# Interface replacements in a minibinder against an Alcaligenaceae heme-binding protein

This site on a heme-binding protein from Alcaligenaceae poses a problem of mixed chemistry. Its helices expose leucines and alanines among glutamines, glutamates and other polar residues, so a binder must cover the nonpolar patches without stranding polar groups away from water or hydrogen-bond partners.

Target sequence: MTVLLTDSLSQALGQWLVQQARADGLAPVCIALSHPDGVLHYFLRMDGAPVRTVAIAQAKAYSSARFGTSTLALQERLHRESLLLSDFMDPNLCALPGGIPLELGSTLIGAVGISGRTLAEDHALALQANTFLQQYTD

Starting minibinder, 73 residues: SQEEIKKRFEKALSEIKELYEKAVSEGASEEVQAVLRVGIRLFDKIAKKGEFTKINLLLAQSFLKEMTELVNQ

The two are predicted to dock like this:
């Protein structure tokens, strides 16, 4: 299996996300990037991000990688199908919005997890990761 | 051209706003509605600043696609 979310790409994406987070004037976040198998590849805690967000950002990235969907979509699926997250028998899962699959072209290369703001703000920031990646394909 | 990018961005933003009204009227989850509100706020700021770039257009289009799928499920 070829690793497309390399350490170099992860560093570039992570720093770009920090720049976006600083530019909008909202609360600081934790940023987690995971490979498709859910294994953490990059992590950054902005100064001031609460301690609890360290694990949450990682769980969002993990969950989005393992399901291949956003954690918002996972949460909506749980509601729609009357499921509990525990039905999946994986204690590391998190269905809080803010986890997004990362794609290079049409290929899933991993996932991002953002935590530190409102759940909607976490999700919106996480979506920006893919626009960075779309530019990177050139 | 920037004028073409601007027109496409404004179309996407208009569609996002229509999608939000649909989400409210059909009783989409508060989480979906909240994400739509945050997105509209972001894209309204982009439009007011005149930042009609390819990146911002792609963000608006990707946002619209994802949220359409969630609202219509």
């Amino acid at each position: 299996m070829t690793v497309l979310l390399t350490d170099s790409l992860s560093q570039a994406l992570g720093q770009w996300l920090v720049q976006q987070a600083r530019a909008d004037g909202l609360a600081p976040v934790c940023i987690a990037l995971s490979h498709p198998d859910g294994v953490l590849h990059y992590f950054l805690r902005m100064d001031g991000a609460p301690v609890r967000t360290v694990a949450i950002a990682q769980a969002k990235a993990y969950s989005s990688a393992r399901f291949g969907t956003s954690t918002l979509a996972l949460q909506e699926r749980l509601h729609r199908e009357s499921l509990l997250l525990s039905d999946f028998m994986d204690p590391n899962l998190c269905a809080l919005p803010g986890g997004i699959p990362l794609e290079l072209g049409s290929t899933l290369i991993g996932a991002v997890g953002i935590s530190g703001r409102t759940l909607a703000e976490d999700h919106a920031l996480a979506l920006q990761a893919n626009t960075f990646l779309q530019q990177y394909t050139d | 051209s920037q004028e073409e990018i601007k027109k496409r961005f404004e179309k996407a933003l208009s569609e996002i706003k229509e999608l939000y009204e649909k989400a409210v009227s059909e009783g989409a989850s508060e989480e979906v509605q909240a994400v739509l509100r945050v997105g509209i706020r972001l894209f309204d700021k982009i439009a007011k600043k005149g930042e009609f770039t390819k990146i911002n257009l792609l963000l608006a289009q990707s946002f619209l696609k994802e949220m359409t799928e969630l609202v219509n499920q």

All structures and effects described here are computed predictions, untested by experiment. Each mutant is made from the baseline, the best design so far, and compared with it. Replacements are always in the binder, which faces the target with helices 2 and 3.

## p.Ala34Ile/p.Ser62Tyr

Ala34 in helix 2 grazes target Ala120, and Ser62 in helix 3 has no steady partner. Enlarging them to isoleucine and tyrosine is expected to reduce affinity greatly, and no reliable binding pose emerges. The aromatic ring may crowd the facing helix, though its effect is not isolated.

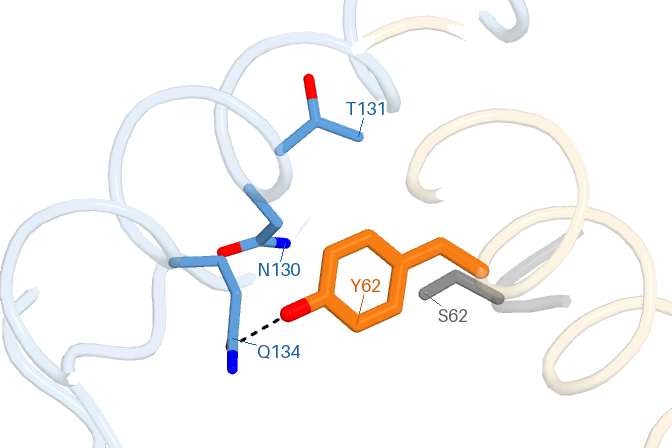
The p.Ser62Tyr replacement beside target Asn130, Thr131 and Gln134, with the old side chain gray, the new one orange and target residues blue. Only one of the repeated predictions is pictured each time, with dashes for its possible hydrogen bonds; the text goes by what most predictions agree on, which may be fewer bonds.

## p.Val32Asn/p.Glu66Arg

Asparagine replaces Val32 in helix 2, which rests against target Glu76, and arginine replaces Glu66 in helix 3, which hydrogen-bonds to target Ser70 and His123. The pair is expected to reduce affinity sharply. The binder cannot be placed with confidence, perhaps because asparagine gives up nonpolar packing or arginine is too long to fit.

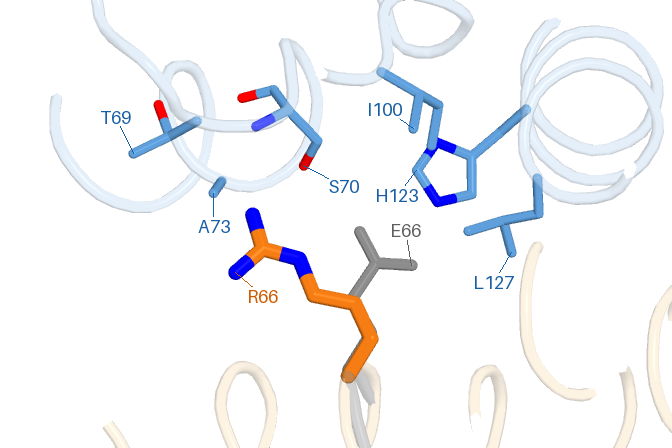
The p.Glu66Arg replacement, overlaid on the baseline pose, near target Ser70, His123 and Leu127.

## p.Ala34Ile/p.Leu59Tyr

Ala34, at the edge of target Ala120, becomes isoleucine. Leu59 in helix 3, lying across target Leu127, Gln128 and Thr131, becomes tyrosine. This mutant is expected to enhance affinity and becomes the baseline.

Tyr59 stays against target Leu127 and Gln128 and adds a hydrogen bond to the backbone of target Ala124, a plausible source of the gain. Ile34 makes only slight contact. Nearby, binder Glu31 moves from target Gln75 to Pro97, away from the like charge of target Glu76, while binder Val35 loses target His123.

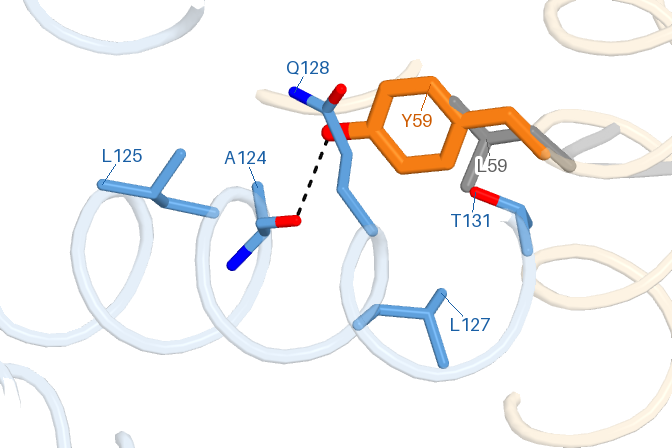
The p.Leu59Tyr replacement with target Ala124, Leu127, Gln128 and Thr131.

## p.Ile34Leu/p.Lys54Tyr/p.Tyr59Thr

Ile34 and Lys54, the latter in helix 3, only brush target Ala120 and Asp138 respectively, whereas Tyr59 both packs and hydrogen-bonds. Replacing them with leucine, tyrosine and threonine is expected to reduce affinity greatly, leaving no dependable pose. Threonine may be too short to cover the surface that tyrosine reaches.

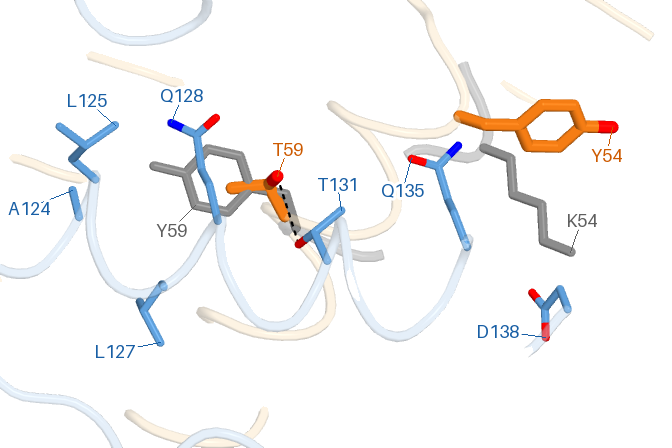
The p.Tyr59Thr/p.Lys54Tyr replacements with target Ala124, Gln128, Gln135 and Asp138.

## p.Glu31Phe/p.Phe63Ile/p.Glu66Arg

Glu31 in helix 2 touches target Pro97, Phe63 in helix 3 covers target Leu127, and Glu66 bonds to target Ser70 and His123. With phenylalanine, isoleucine and arginine in their places, a large reduction in affinity is expected, and the pose is uncertain. Arg66 recurs in a poor mutant, which makes it suspect, but losing the Phe63 ring could also matter.

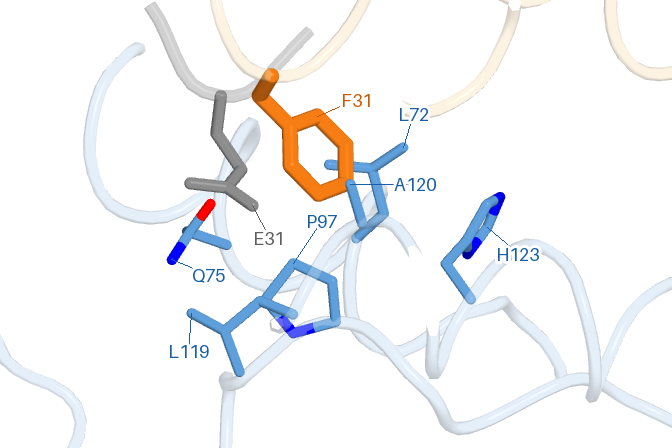
The p.Glu31Phe replacement among target Leu72, Gln75, Pro97 and Leu119.

## p.Arg41Thr/p.Gln73Lys

Threonine replaces Arg41, a helix 2 residue without a lasting contact, and lysine replaces the terminal Gln73, which hydrogen-bonds to target Arg80. Affinity is expected to stay about the same, so the baseline stands. Thr41 finds no partner and Lys73 merely skims the target arginine, suggesting that the lost bond contributes little.

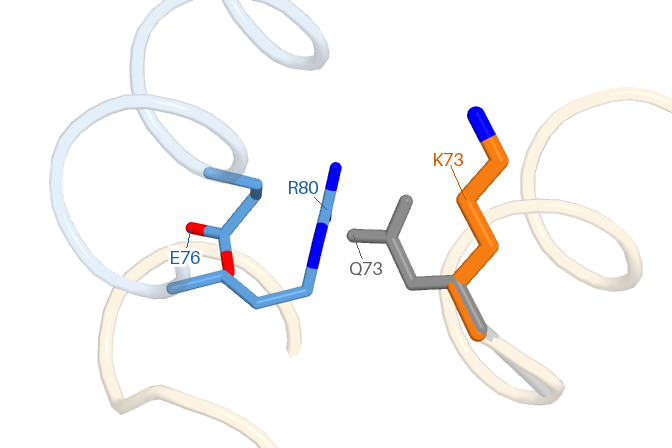
The p.Gln73Lys replacement beside target Glu76 and Arg80.

## p.Ile34Ala/p.Ser62Asp

Ile34, grazing target Ala120, returns to alanine. Ser62, now lightly touching target Leu127, Thr131 and Gln134, becomes aspartate. The combination is expected to enhance affinity, and both replacements are carried forward.

Asp62 hydrogen-bonds to target Thr131 and Gln134, probably because its carboxylate reaches donors that serine cannot engage. Binder Val35 regains target His123, and binder Glu31 leaves target Pro97 for its earlier place by Gln75 and Glu76. The new bonds are a likely explanation, although the alanine may share the credit.

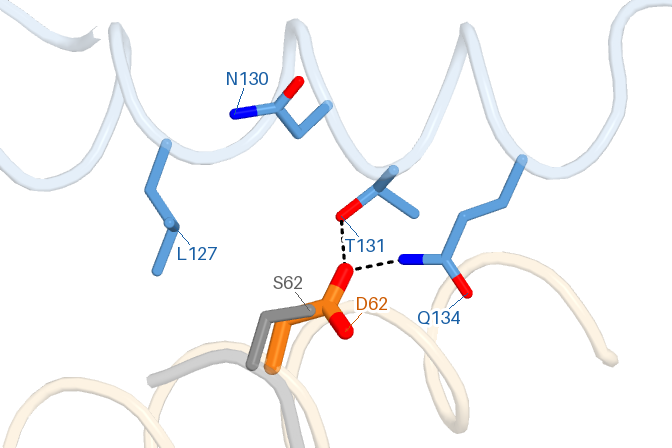
The p.Ser62Asp replacement with target Leu127, Asn130, Thr131 and Gln134.

## p.Ala34Trp/p.Val35His/p.Leu58Pro

Ala34 borders target Ala120, its neighbor Val35 nestles among target Leu72, Ala120 and His123, and Leu58 leans on target Gln135. Introducing tryptophan, histidine and proline is expected to reduce affinity severely. No convincing complex is predicted. The two rings may overfill a close interface, and proline is likely to disturb helix 3.

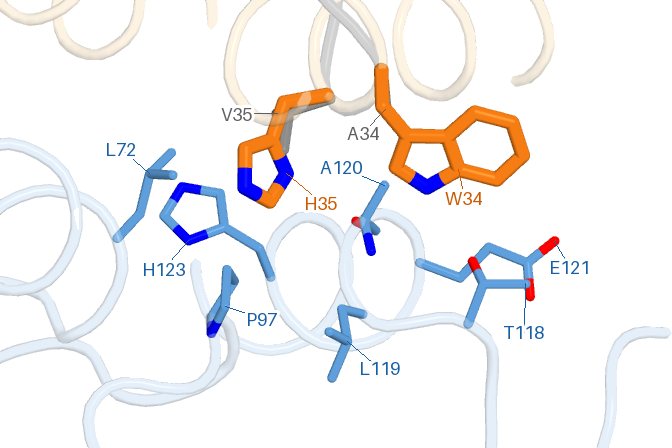
The p.Ala34Trp/p.Val35His replacements, overlaid on the baseline pose, near target Leu72, Ala120 and His123.

## p.Val35Asn/p.Asp62Ser

Asparagine takes the place of Val35 against target Leu72, Ala120 and His123, while serine replaces Asp62, the partner of target Thr131 and Gln134. Together they are expected to reduce affinity greatly.

Asn35 keeps the same neighbors, but probably pays for burying an amide on a largely nonpolar patch. Ser62 loses the hydrogen bonds. Contacts gained elsewhere, including a salt bridge from binder Lys54 to target Asp138, do not compensate.

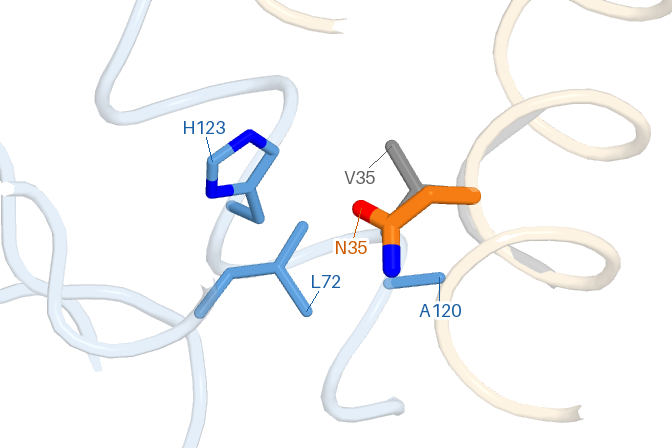
The p.Val35Asn replacement among target Leu72, Ala120 and His123.

## p.Val32Ile/p.Tyr59Leu/p.Glu66Ala

Val32 meets target Glu76, Tyr59 engages target Gln128 and the Ala124 backbone, and Glu66 hydrogen-bonds to target His123. Changing them to isoleucine, leucine and alanine is expected to enhance affinity, making this mutant the baseline.

Ile32 now also reaches target Leu72, Leu59 lies against target Gln128 and Thr131, and Ala66 just brushes target Leu127. Binder Val38 gains target Ala124, while binder Met67 loses target Leu72. Improved packing and the removal of a partly buried charge may outweigh the lost hydrogen bonds. Since tyrosine and leucine each arrive with other replacements, neither is established as the better choice at position 59.

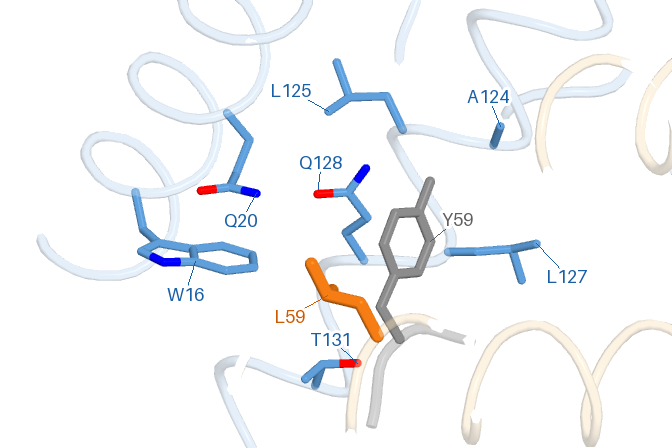
The p.Tyr59Leu replacement with target Ala124, Leu127, Gln128 and Thr131.

## p.Ala34Phe/p.Phe63Thr

Phenylalanine replaces Ala34 next to target Ala120, and threonine replaces Phe63 over target Leu127. This mutant is expected to reduce affinity sharply and has no trustworthy pose. Crowding at position 34, exposure of the target leucine, or both could be responsible.

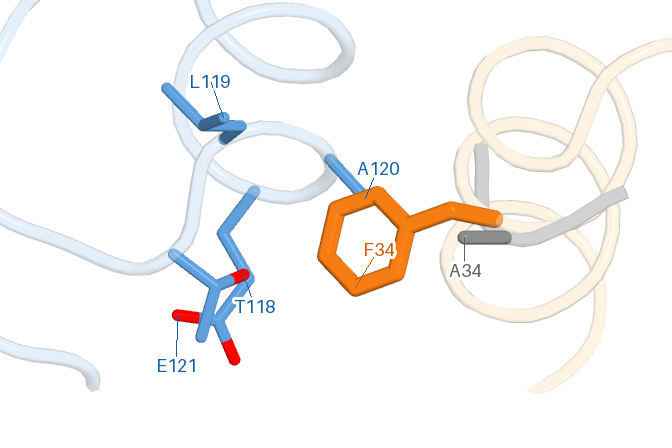
The p.Ala34Phe replacement, overlaid on the baseline pose, near target Thr118, Leu119, Ala120 and Glu121.

## p.Glu31Gln/p.Arg41Met

Glu31 rests on target Gln75, close to the negative charge of target Glu76, and Arg41 has no steady contact. Glutamine and methionine here are expected to leave affinity essentially unchanged, and neither is kept. Gln31 shifts to target Pro97, and Met41 grazes target Leu26. Repulsion between the glutamates therefore seems to cost little.

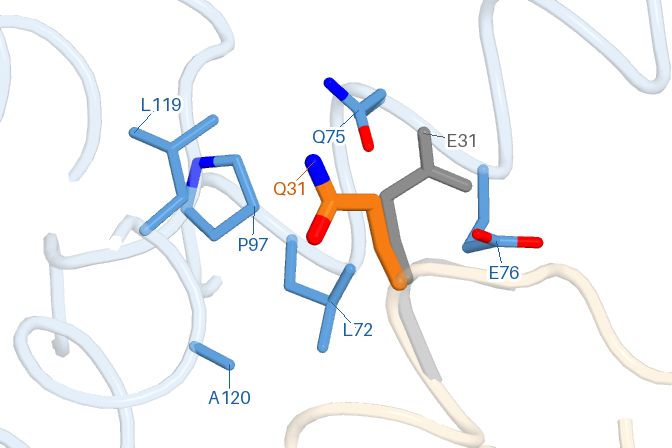
The p.Glu31Gln replacement with target Gln75, Glu76 and Pro97.

## p.Arg41Tyr/p.Ile55Ala/p.Leu59Ser

Arg41, still unpartnered, becomes tyrosine. In helix 3, alanine replaces Ile55, which contacts target Trp16 and Gln135, and serine replaces Leu59, which contacts target Gln128 and Thr131. The set is expected to reduce affinity greatly, with the binder's placement unresolved. Shortening side chains on successive turns probably strips away much of this helix's packing surface.

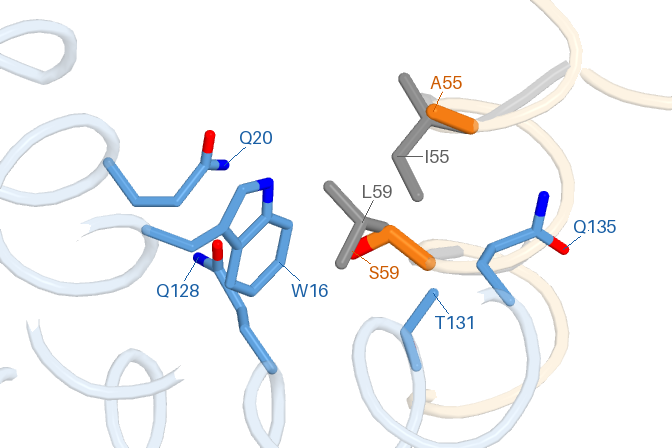
The p.Leu59Ser/p.Ile55Ala replacements, overlaid on the baseline pose, near target Trp16, Gln128, Thr131 and Gln135.

## p.Ala34Ser/p.Val38Lys/p.Leu59Ile

Ala34 skims target Ala120, Val38 one turn along covers target Ala120, Glu121 and Ala124, and Leu59 meets target Gln128 and Thr131. Serine, lysine and isoleucine at these positions are expected to reduce affinity severely, and no reliable pose results. Despite the nearby glutamate, lysine may fit poorly against the target alanines. Isoleucine's different branching could also contribute.

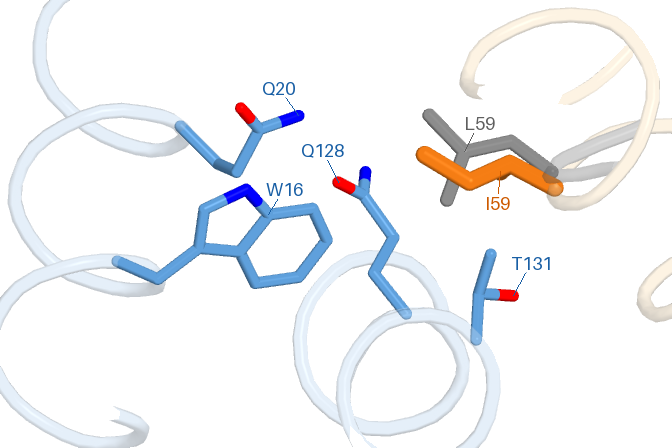
The p.Leu59Ile replacement, overlaid on the baseline pose, near target Trp16, Gln20, Gln128 and Thr131.

## p.Ile40Leu/p.Lys54Glu/p.Ile55Glu

Leucine replaces Ile40, a helix 2 residue with no steady target contact. Glutamates replace Lys54, which brushes target Gln135, and Ile55, which sits against target Trp16 and Gln135. A large reduction in affinity is expected, without a credible pose. Putting a carboxylate against the target's tryptophan ring is a plausible cause.

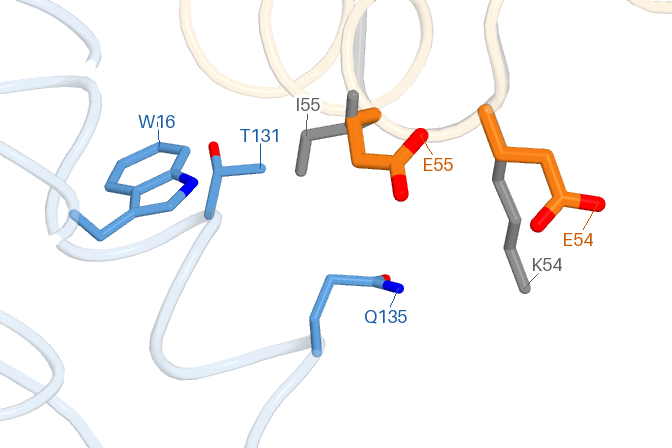
The p.Ile55Glu/p.Lys54Glu replacements, overlaid on the baseline pose, near target Trp16, Thr131 and Gln135.

## p.Ile55Tyr/p.Asp62Ser

Ile55, against target Trp16 and Gln135, becomes tyrosine, and Asp62, hydrogen-bonded to target Thr131, becomes serine. The pair is expected to reduce affinity. Tyr55 retains the isoleucine's partners and adds target Thr131, but Ser62 makes only glancing contacts. The lost hydrogen bond may explain the decline, although a cost from tyrosine's bulk cannot be excluded.

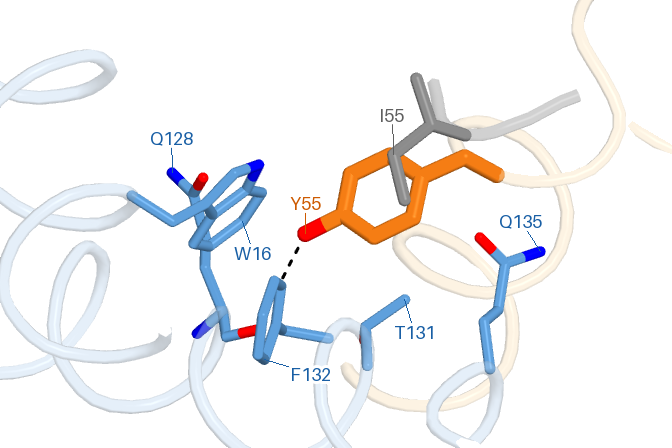
The p.Ile55Tyr replacement with target Trp16, Thr131 and Gln135.

## p.Glu31Met/p.Asp62Asn/p.Glu69Lys

Glu31 lies by target Gln75 and Glu76, Asp62 bonds to target Thr131, and Glu69 in helix 3 has no regular partner. With methionine, asparagine and lysine, affinity is expected to remain similar, and the baseline is retained.

Asn62 hydrogen-bonds to target Thr131 and Gln134, suggesting that this position may not need a charge. Met31 spreads over target Leu72, Pro97, Leu119 and Ala120, and binder Leu58 gains target Gln134. The contacts do not explain why this extra packing brings no benefit.

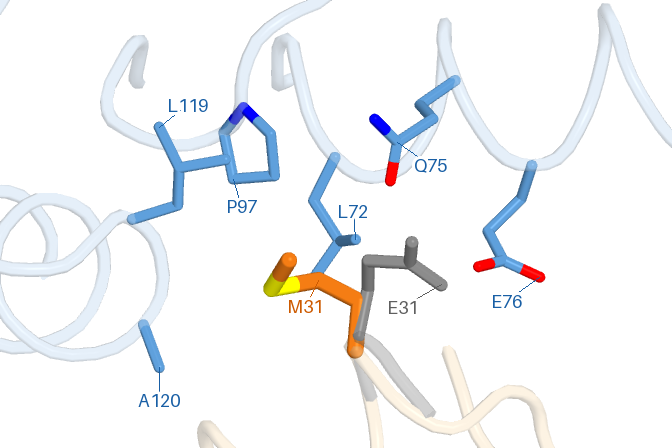
The p.Glu31Met replacement among target Leu72, Pro97, Leu119 and Ala120.

## p.Val32Ile/p.Ser62Asp/p.Glu66Ala

The best design overall is the baseline established by p.Val32Ile/p.Tyr59Leu/p.Glu66Ala. Positions 34 and 59 have returned to their starting residues, so it differs from the start only by Ile32, Asp62 and Ala66. Together these are expected to enhance affinity greatly, and the interface is predicted with confidence.

Final sequence: SQEEIKKRFEKALSEIKELYEKAVSEGASEEIQAVLRVGIRLFDKIAKKGEFTKINLLLAQDFLKAMTELVNQ

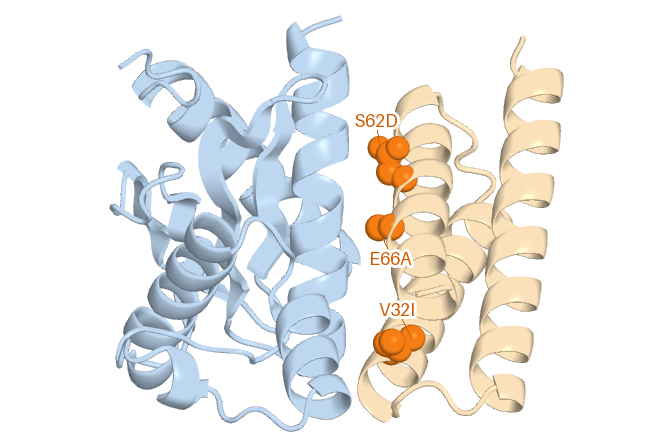
The final complex, with the target pale blue, the binder pale orange and side chains that differ from the start as orange spheres.

The predictions favor nonpolar side chains along both binder helices. In helix 2, Ile32 covers target Leu72 and Glu76, while the compact Val35 and Val38 fit around target Ala120. In helix 3, Ile55 meets target Trp16, leucine or tyrosine at 59 meets target Gln128, and Phe63 covers target Leu127. Binder Leu58 and Leu70 extend this surface. Position 62 appears to want a short hydrogen-bonding partner for target Thr131, either aspartate or asparagine, and alanine suffices at 34 and 66.

The predictions disfavor mutants with polar or charged residues at binder positions 32, 35, 38 or 55, short polar ones at 59, or smaller ones at 63. They also disfavor those with aromatic rings at 34 or 62, proline at 58, or arginine at 66. The replacements tried at 41, 69 and 73, and glutamine or methionine at 31, appear roughly neutral. Because every mutant combines replacements, each single-position preference remains an inference.